Client: What is the target, and where is its site?

Consultant: It is a STAS/SEC14 domain-containing protein from an Anaerolineae bacterium. The site spans a helix near the C-terminus, the loop after it and a nearby strand. No binding has been measured: every structure and outcome here is a computed prediction.

Client: The target sequence is: MTEKHHIEWDNLDKTVVLQTYEKGAGKADIYQMADKSAEMLNEVDHTVHLIIIEPVSRSVVSPTELKYLDKKVPPNQGMVMLVGGDKFSEIVKTIGDNLNNKAVANLRFVQTPEEARQYLVDELGVAYP

The starting antibody Fv is: VH: EVQLVESGGGLVQPKGSLKLSCAASGFTSDYPSSNWVRQAPGKGLEWVARIRSEYFDYVTYYADSVKDRFTISRDDSQSMLYLQMNNLKTEDTAMYYCVRNPPQYWGQGTSVTVSS VL: DIQMTQSPASLSASVGETVTITCRASGNIQFDLAWFQQKQGKSPQLLVYNANLLADGVPSRFSGSGSGTQYSLKINSLQPEDFGSYYCQHFYGGPLTFGGGTKLEIK

Backbone model:
């Protein structure tokens, strides 16, 4: 099974993590991304924001997956900037079903990764590169 | 240590002018959106003006009560924020704060009193 | 222009109680809301940014919630240092608006 996700630091100061899901990403990619993200955020002592790029294709985000994500969210996770397509309506529905879930507590929807970065710089004082 | 320090306040007559300054030091982030906020004696907080970061081409916004009289500006090379206040009115009397996004740090404020 | 309606205007509570302060926006502000605490004679201090992002150094007994036009600040297990004034502020779109404030007094 080919991994359909990628994670990296988005800036030199390590205050933003870029999470990218490829077309056809499934449940295994969601669990693995959560684990890798928690590992990266635990390497630093400061707040880290997430930019999550979703493809046009649908990804499944079930109550079980949300519970796993909630369990894995480190205390230093900040904003979650969600970029992309068909998942917006499913995530909004899931937020309504899962009050107090840390994985979606600080969620903001944007149209492009550039828009996410601009917001993080302007509103939260993030530095690039 | 992180600091925001306002200056330039004082006593001025109606229709007079003042220029407020805000010096920022100890910050390690880029130059984000910044604001002036005021508080009249015994009253709540009132937003005055905003200037956005370079990413937004330094676009400015003003409260209706100060539009066309006040001008916000910035000098990122010197970590400075300014508020030029012209045609001052008694209702402009307040403590003026500079605030830098995210608004975790506020200065101590500079007092402006507009009185005949 | 988006207006903020903050309630209650004043609130009395005892140490150890839980209180909730609310803000309603006249239009969708998409989590672009901050909460501030101001003690008498002091500068305001950020509590919550982006509706639910706790500012550095703010105790976990504070929490923000909400979406769309309805937002709340909850303070669990009130401490003596929590009494003072509280303000919400939206920053959606460019212009900003503060709520009218809530004075939290010790009962």
């Amino acid at each position: 099974m080919t991994e359909k996700h990628h994670i990296e630091w988005d800036n030199l100061d390590k205050t933003v993590v870029l999470q990218t899901y490829e077309k056809g990403a499934g449940k295994a990619d969601i669990y693995q991304m959560a684990d890798k993200s928690a590992e990266m955020l635990n390497e630093v002592d400061h707040t880290v924001h997430l930019i999550i790029i979703e493809p046009v294709s649908r990804s499944v985000v079930s109550p079980t997956e949300l519970k796993y994500l909630d369990k894995k969210v480190p205390p230093n996770q900040g904003m979650v900037m969600l970029v992309g397509g068909d998942k917006f309506s499913e995530i909004v529905k899931t937020i309504g079903d899962n009050l107090n879930n840390k994985a979606v507590a600080n969620l903001r929807f944007v149209q492009t990764p550039e828009e996410a970065r601009q917001y993080l710089v302007d509103e939260l004082g993030v530095a690039y590169p | 240590e992180v600091q925001l320090v306002e200056s330039g306040g004082g006593l001025v007559q109606p229709k007079g002018s003042l220029k407020l300054s805000c010096a920022a030091s100890g910050f390690t982030s880029d130059y984000p959106s910044s604001n002036w906020v005021r508080q009249a004696p015994g009253k709540g907080l009132e937003w005055v003006a905003r200037i956005r970061s370079e990413y937004f081409d330094y676009v400015t916004y003003y409260a209706d009560s100060v539009k066309d009289r006040f001008t916000i500006s910035r000098d990122d090379s010197q970590s400075m924020l300014y508020l030029q206040m012209n045609n001052l009115k008694t209702e402009d009397t307040a403590m003026y704060y500079c605030v830098r996004n995210p608004p975790q740090y506020w200065g101590q404020g500079t007092s402006v009193t507009v009185s005949s | 222009d988006i207006q903020m309606t903050q309630s209650p205007a004043s609130l009395s509570a005892s140490v150890g109680e839980t209180v909730t302060i609310t803000c309603r926006a006249s239009g969708n502000i998409q989590f672009d809301l901050a909460w501030f605490q101001q003690k008498q004679g002091k500068s305001p201090q950020l509590l919550v940014y982006n509706a639910n992002l706790l500012a550095d150094g703010v105790p976990s007994r504070f929490s923000g919630s909400g979406s769309g036009t309805q937002y709340s600040l909850k303070i669990n297990s009130l401490q003596p240092e929590d009494f003072g004034s509280y303000y919400c502020q939206h920053f959606y779109g460019g212009p900003l608006t503060f709520g009218g404030g809530t004075k939290l007094e010790i009962k």

Consultant: Numbering is sequential along each chain. Binder residues carry VH or VL; all others are the target's.

Client: Does VL Asp32Lys tighten or loosen binding?

Consultant: It loosens it, by prediction. This CDR-L1 aspartate forms a salt bridge with Arg108 and a hydrogen bond with Tyr119. Lysine yields no reliable pose, plausibly because it sets one positive charge against another.

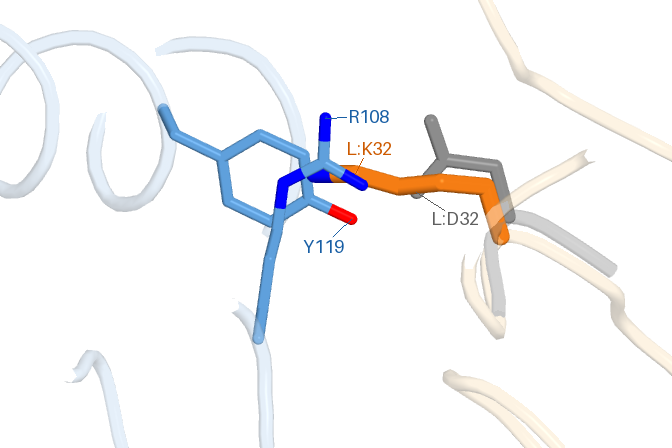
VL Asp32Lys is overlaid on the parent pose near Arg108 and Tyr119, with the old side chain gray, the new one orange and target residues blue. The close-ups each come from a single predicted structure, whose polar contacts are dashed; the text goes by what most predictions agree on, which may be fewer bonds.

Client: Is binding stronger or weaker with VH Phe56Gly + VL Phe31Trp + VL Tyr49Phe?

Consultant: Stronger in the model, so this becomes the parent sequence. VL Trp31 rests against Lys93 and Phe109, where phenylalanine only grazed Leu107. VL Phe49, in the framework, keeps Leu124 and adds Glu123, while VH Gly56 gives up most packing on Gln118 and Asp122. The larger ring may help, but no substitution is isolated.

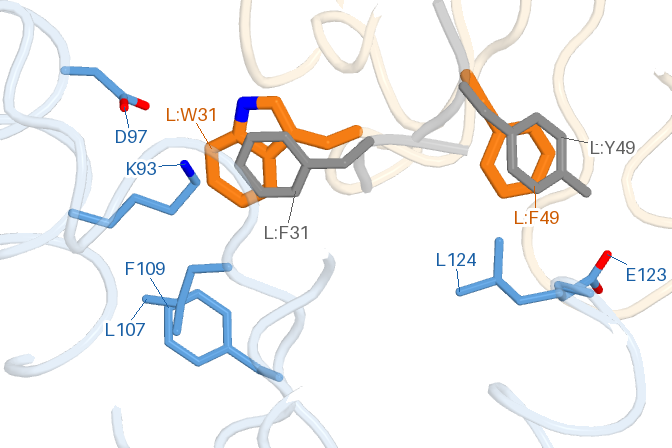
VL Phe31Trp and VL Tyr49Phe are shown with Lys93, Phe109, Glu123 and Leu124.

Client: Does VH Gly56Asp help or harm binding?

Consultant: Neither, the prediction says, and the parent sequence stays. The new CDR-H2 aspartate packs against Asp122 but brings like charges together, so the effects may cancel.

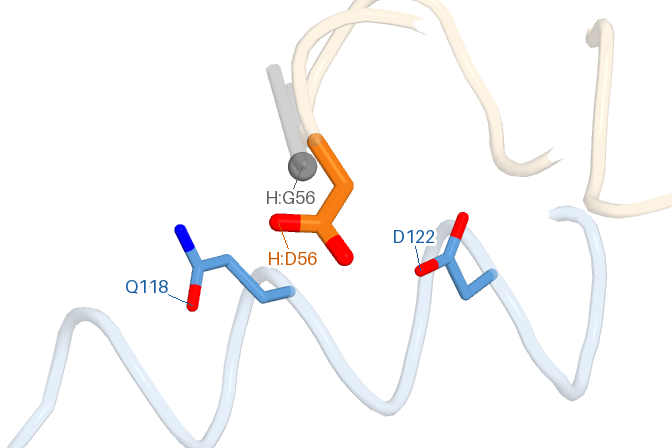
VH Gly56Asp is shown with Gln118 and Asp122.

Client: What does VH Ser53His do to affinity?

Consultant: It raises predicted affinity and is carried forward. The serine's hydrogen bonds to Asp122 disappear, and histidine makes no lasting contact. However, VH Tyr31 now packs on Val121 and Ala127 and hydrogen-bonds to the Tyr128 backbone. The benefit seems indirect, perhaps from the loops settling differently.

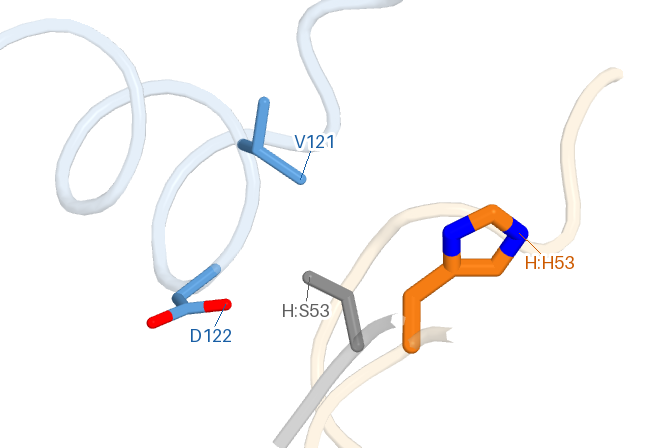
VH Ser53His is shown with Val121 and Asp122.

Client: How does VH Ser33Ala + VH Tyr55Phe + VL Leu53Thr compare with the parent sequence?

Consultant: It is expected to bind comparably and is not kept. VH Ala33 loses one hydrogen bond to Asp122 but retains the one between backbones. VH Phe55 still covers Arg117, Gln118, Val121 and Tyr128, suggesting the ring matters more than the hydroxyl. VL Thr53 trades packing on Asn106 for a hydrogen bond.

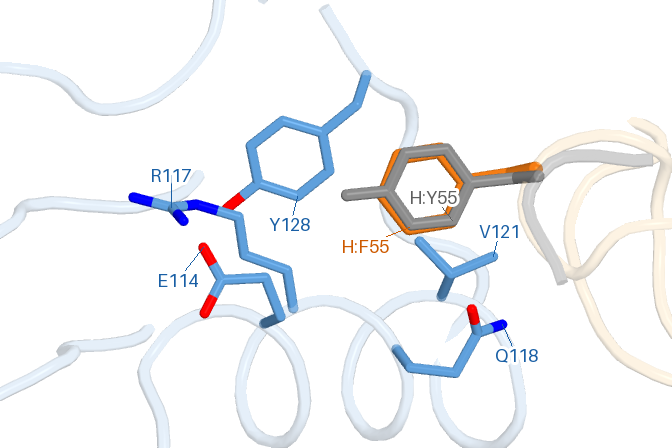
VH Tyr55Phe is shown with Arg117, Gln118, Val121 and Tyr128.

Client: Is binding tightened or loosened by VH Pro102Phe + VL Asp32Tyr + VL Leu53Gln?

Consultant: Greatly loosened, by the look of the prediction, with no dependable pose. In the parent sequence, VH Pro102 packs on Leu124 and VL Leu53 on Asn106. Losing the VL Asp32 salt bridge is a likely contributor, though crowding from the new rings is also possible.

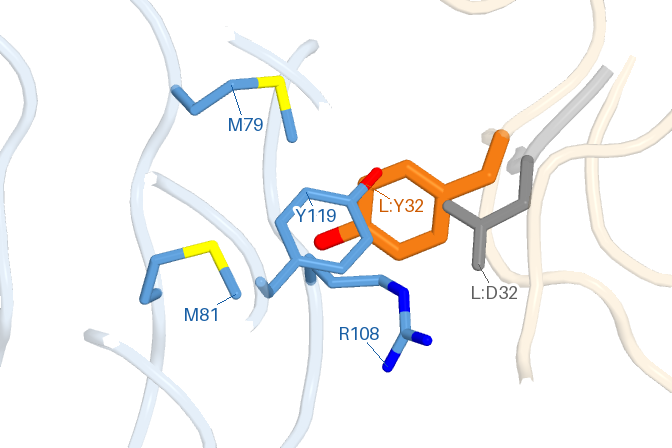
VL Asp32Tyr is overlaid on the parent pose near Arg108 and Tyr119.

Client: Stronger or weaker with VH Gly56Leu + VL Asn52Gly + VL Tyr92Glu?

Consultant: Weaker, as modelled. VH Leu56 gains packing on Gln118 and Asp122, and VL position 52 remains marginal, but VL Glu92 loses the tyrosine's contact with Arg108. The pose shifts and VH Tyr31 loses its hold. An opposite charge alone apparently does not ensure pairing with Arg108.

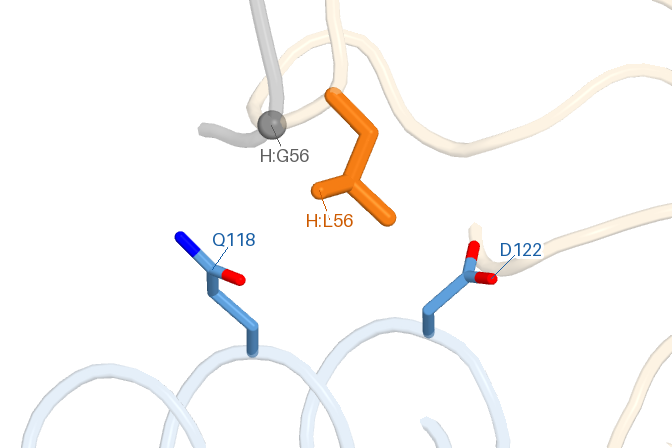
VH Gly56Leu is shown with Gln118 and Asp122.

Client: Does VH Asn101Gly help or harm?

Consultant: It harms predicted binding severely, leaving no trustworthy pose. This CDR-H3 asparagine packs against Glu123 and hydrogen-bonds to it. Glycine removes the amide and may also make the loop too flexible.

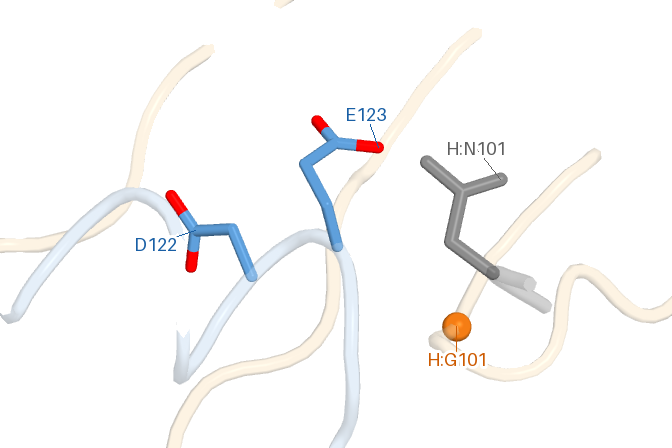
VH Asn101Gly is shown with Asp122 and Glu123.

Client: What happens to affinity with VH Ser33Gly + VL Asp32Leu + VL Phe91Thr?

Consultant: Computed affinity falls sharply, and no convincing pose emerges. The substitutions remove a serine against Asp122, the charge facing Arg108, and a ring on Tyr119 and Glu123. Any of these losses could matter.

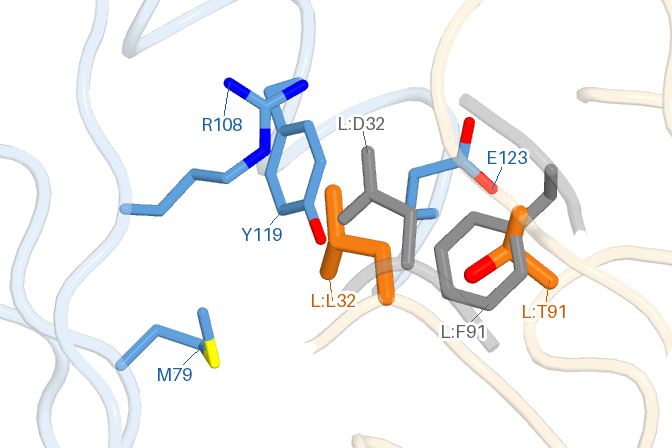
VL Asp32Leu and VL Phe91Thr are overlaid on the parent pose near Arg108, Tyr119 and Glu123.

Client: How does VH Pro32Tyr + VL Trp31Tyr + VL Tyr92Gln compare with the parent sequence?

Consultant: It is predicted to bind far worse, without a reliable pose. The original residues pack on Gly125, on Lys93 and Phe109, and on Arg108, respectively. Replacing proline could reshape CDR-H1, but this step cannot separate the causes.

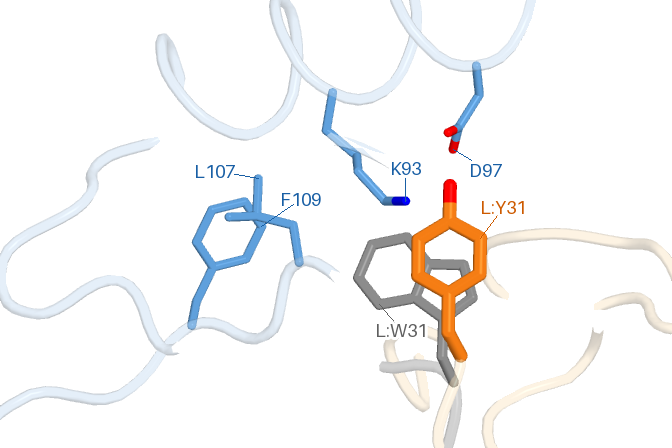
VL Trp31Tyr is overlaid on the parent pose near Lys93 and Phe109.

Client: Does VL Trp31Asp + VL Asn52Leu + VL Phe91Tyr tighten or loosen binding?

Consultant: It loosens it greatly in the model. VL Asp31 loses Lys93 and Phe109, and VL Tyr91 keeps Glu123 but loses Tyr119. VL Leu52 packs more closely on Ala105, which seemingly cannot compensate. An acid may also sit poorly at VL position 31, near Asp97.

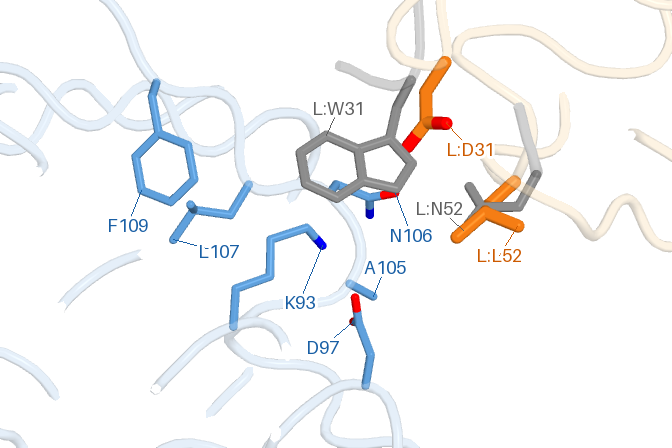
VL Trp31Asp and VL Asn52Leu are shown with Lys93, Asp97, Ala105 and Phe109.

Client: Stronger or weaker with VH Ser33Ala + VL Trp31Leu + VL Leu53Val?

Consultant: Stronger, by prediction, giving a new parent sequence. VH Ala33 keeps the backbone hydrogen bond to Asp122. VL Leu31 leaves Lys93 and Phe109 for Asn106, VL Val53 lets go of Asn106, and VL Asn52 gains a hydrogen bond to it. That rearrangement may explain the gain, and tryptophan is evidently dispensable here.

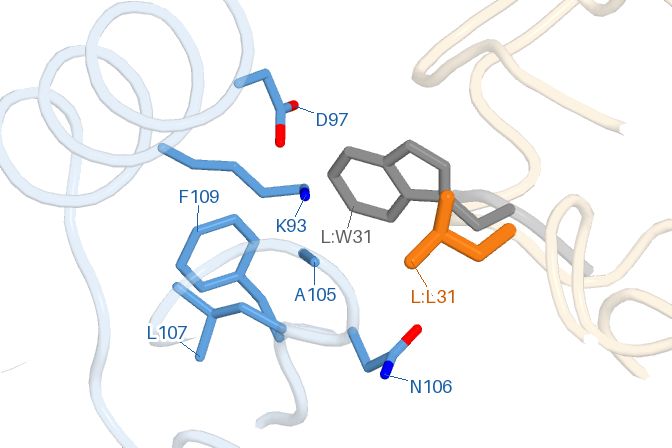
VL Trp31Leu is shown with Lys93, Asn106 and Phe109.

Client: Does VH Gly56Arg + VL Asp32Glu + VL Asn52Asp help or harm?

Consultant: It badly harms modelled binding, and no credible pose remains. VL Glu32 preserves the charge but may be too long to pair with both Arg108 and Tyr119. VL Asp52 cannot donate side-chain hydrogen bonds as asparagine can near Ala105 and Asn106, and VH Arg56 adds bulk near Gln118. The blame cannot be assigned.

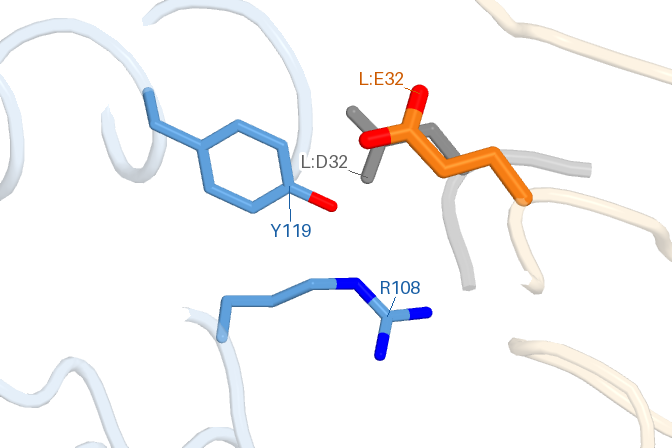
VL Asp32Glu is shown with Arg108 and Tyr119.

Client: What does VH Tyr31Trp + VH Ala33Asn + VH Arg52Asn do to affinity?

Consultant: It greatly reduces predicted affinity, with no settled pose. VH Arg52 supplied a salt bridge to Asp122 that asparagine cannot make. The other substitutions enlarge residues fitted against Asp122, Val121 and Ala127, so crowding may contribute.

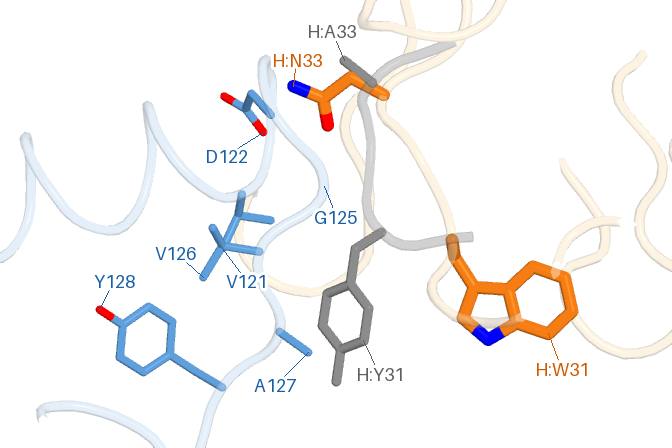
VH Ala33Asn and VH Tyr31Trp are overlaid on the parent pose near Val121, Asp122, Ala127 and Tyr128.

Client: How does VH Tyr55Asp compare with the parent sequence?

Consultant: It is expected to bind much worse. Tyrosine lies across Arg117, Gln118, Val121 and Tyr128, whereas aspartate only brushes Gln118. This patch seems to need a broad ring, despite its arginine.

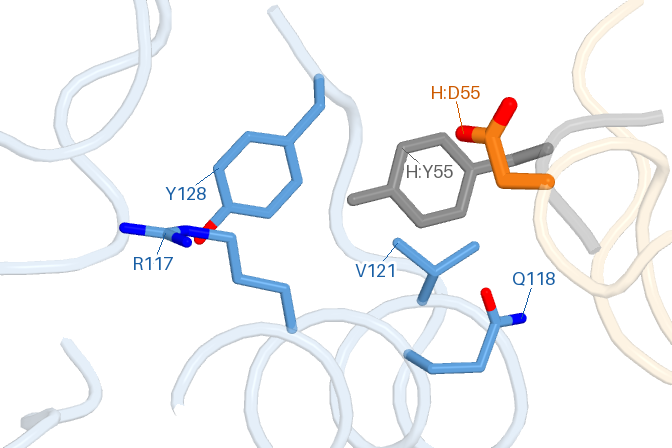
VH Tyr55Asp is shown with Arg117, Gln118, Val121 and Tyr128.

Client: On this parent sequence, does VL Asp32Lys tighten or loosen binding?

Consultant: It loosens predicted binding drastically, again without a reliable pose. Gains elsewhere apparently cannot offset reversing the charge that faces Arg108.

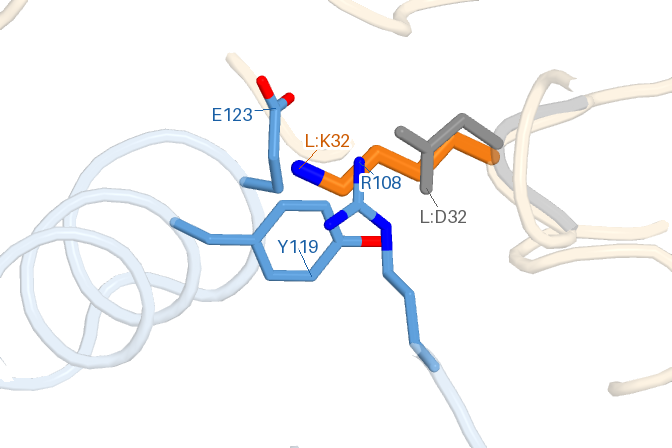
VL Asp32Lys is overlaid on the parent pose near Arg108, Tyr119 and Glu123.

Client: Which design is best overall?

Consultant: The one carrying VH Ser33Ala + VH Ser53His + VH Phe56Gly + VL Phe31Leu + VL Tyr49Phe + VL Leu53Val. It is predicted to bind far better than the start, with a confidently modelled interface.

Its sequence is: VH: EVQLVESGGGLVQPKGSLKLSCAASGFTSDYPASNWVRQAPGKGLEWVARIRHEYGDYVTYYADSVKDRFTISRDDSQSMLYLQMNNLKTEDTAMYYCVRNPPQYWGQGTSVTVSS VL: DIQMTQSPASLSASVGETVTITCRASGNIQLDLAWFQQKQGKSPQLLVFNANVLADGVPSRFSGSGSGTQYSLKINSLQPEDFGSYYCQHFYGGPLTFGGGTKLEIK

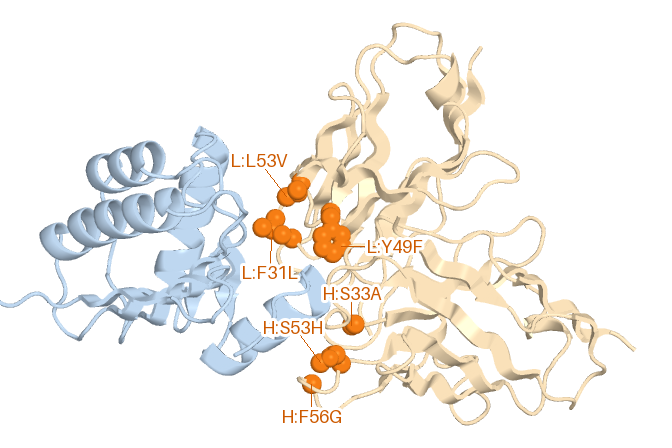
The final complex is shown with the target pale blue, the binder pale orange and side chains differing from the start as orange spheres.

Client: What does this target want from a binder?

Consultant: Single substitutions suggest the predictions favor aspartate at VL 32 for Arg108 and Tyr119, asparagine at VH 101 for Glu123, and an aromatic ring at VH 55 for the patch around Val121. Histidine at VH 53 appears to help indirectly.

With less direct evidence, they favor VH Arg50 and VH Arg52 against the acidic Glu123 and Asp122, a small residue at VH 33, and VL Asn52 beside Asn106. Packing comes from VH Tyr31 on Val121 and Ala127, VL Phe91 on Tyr119, VL Tyr92 on Arg108, and VH Pro102 and VL Phe49 on Leu124.

They argue against a positive charge at VL 32, glycine at VH 101, a small acid at VH 55, and changing several of these anchors together.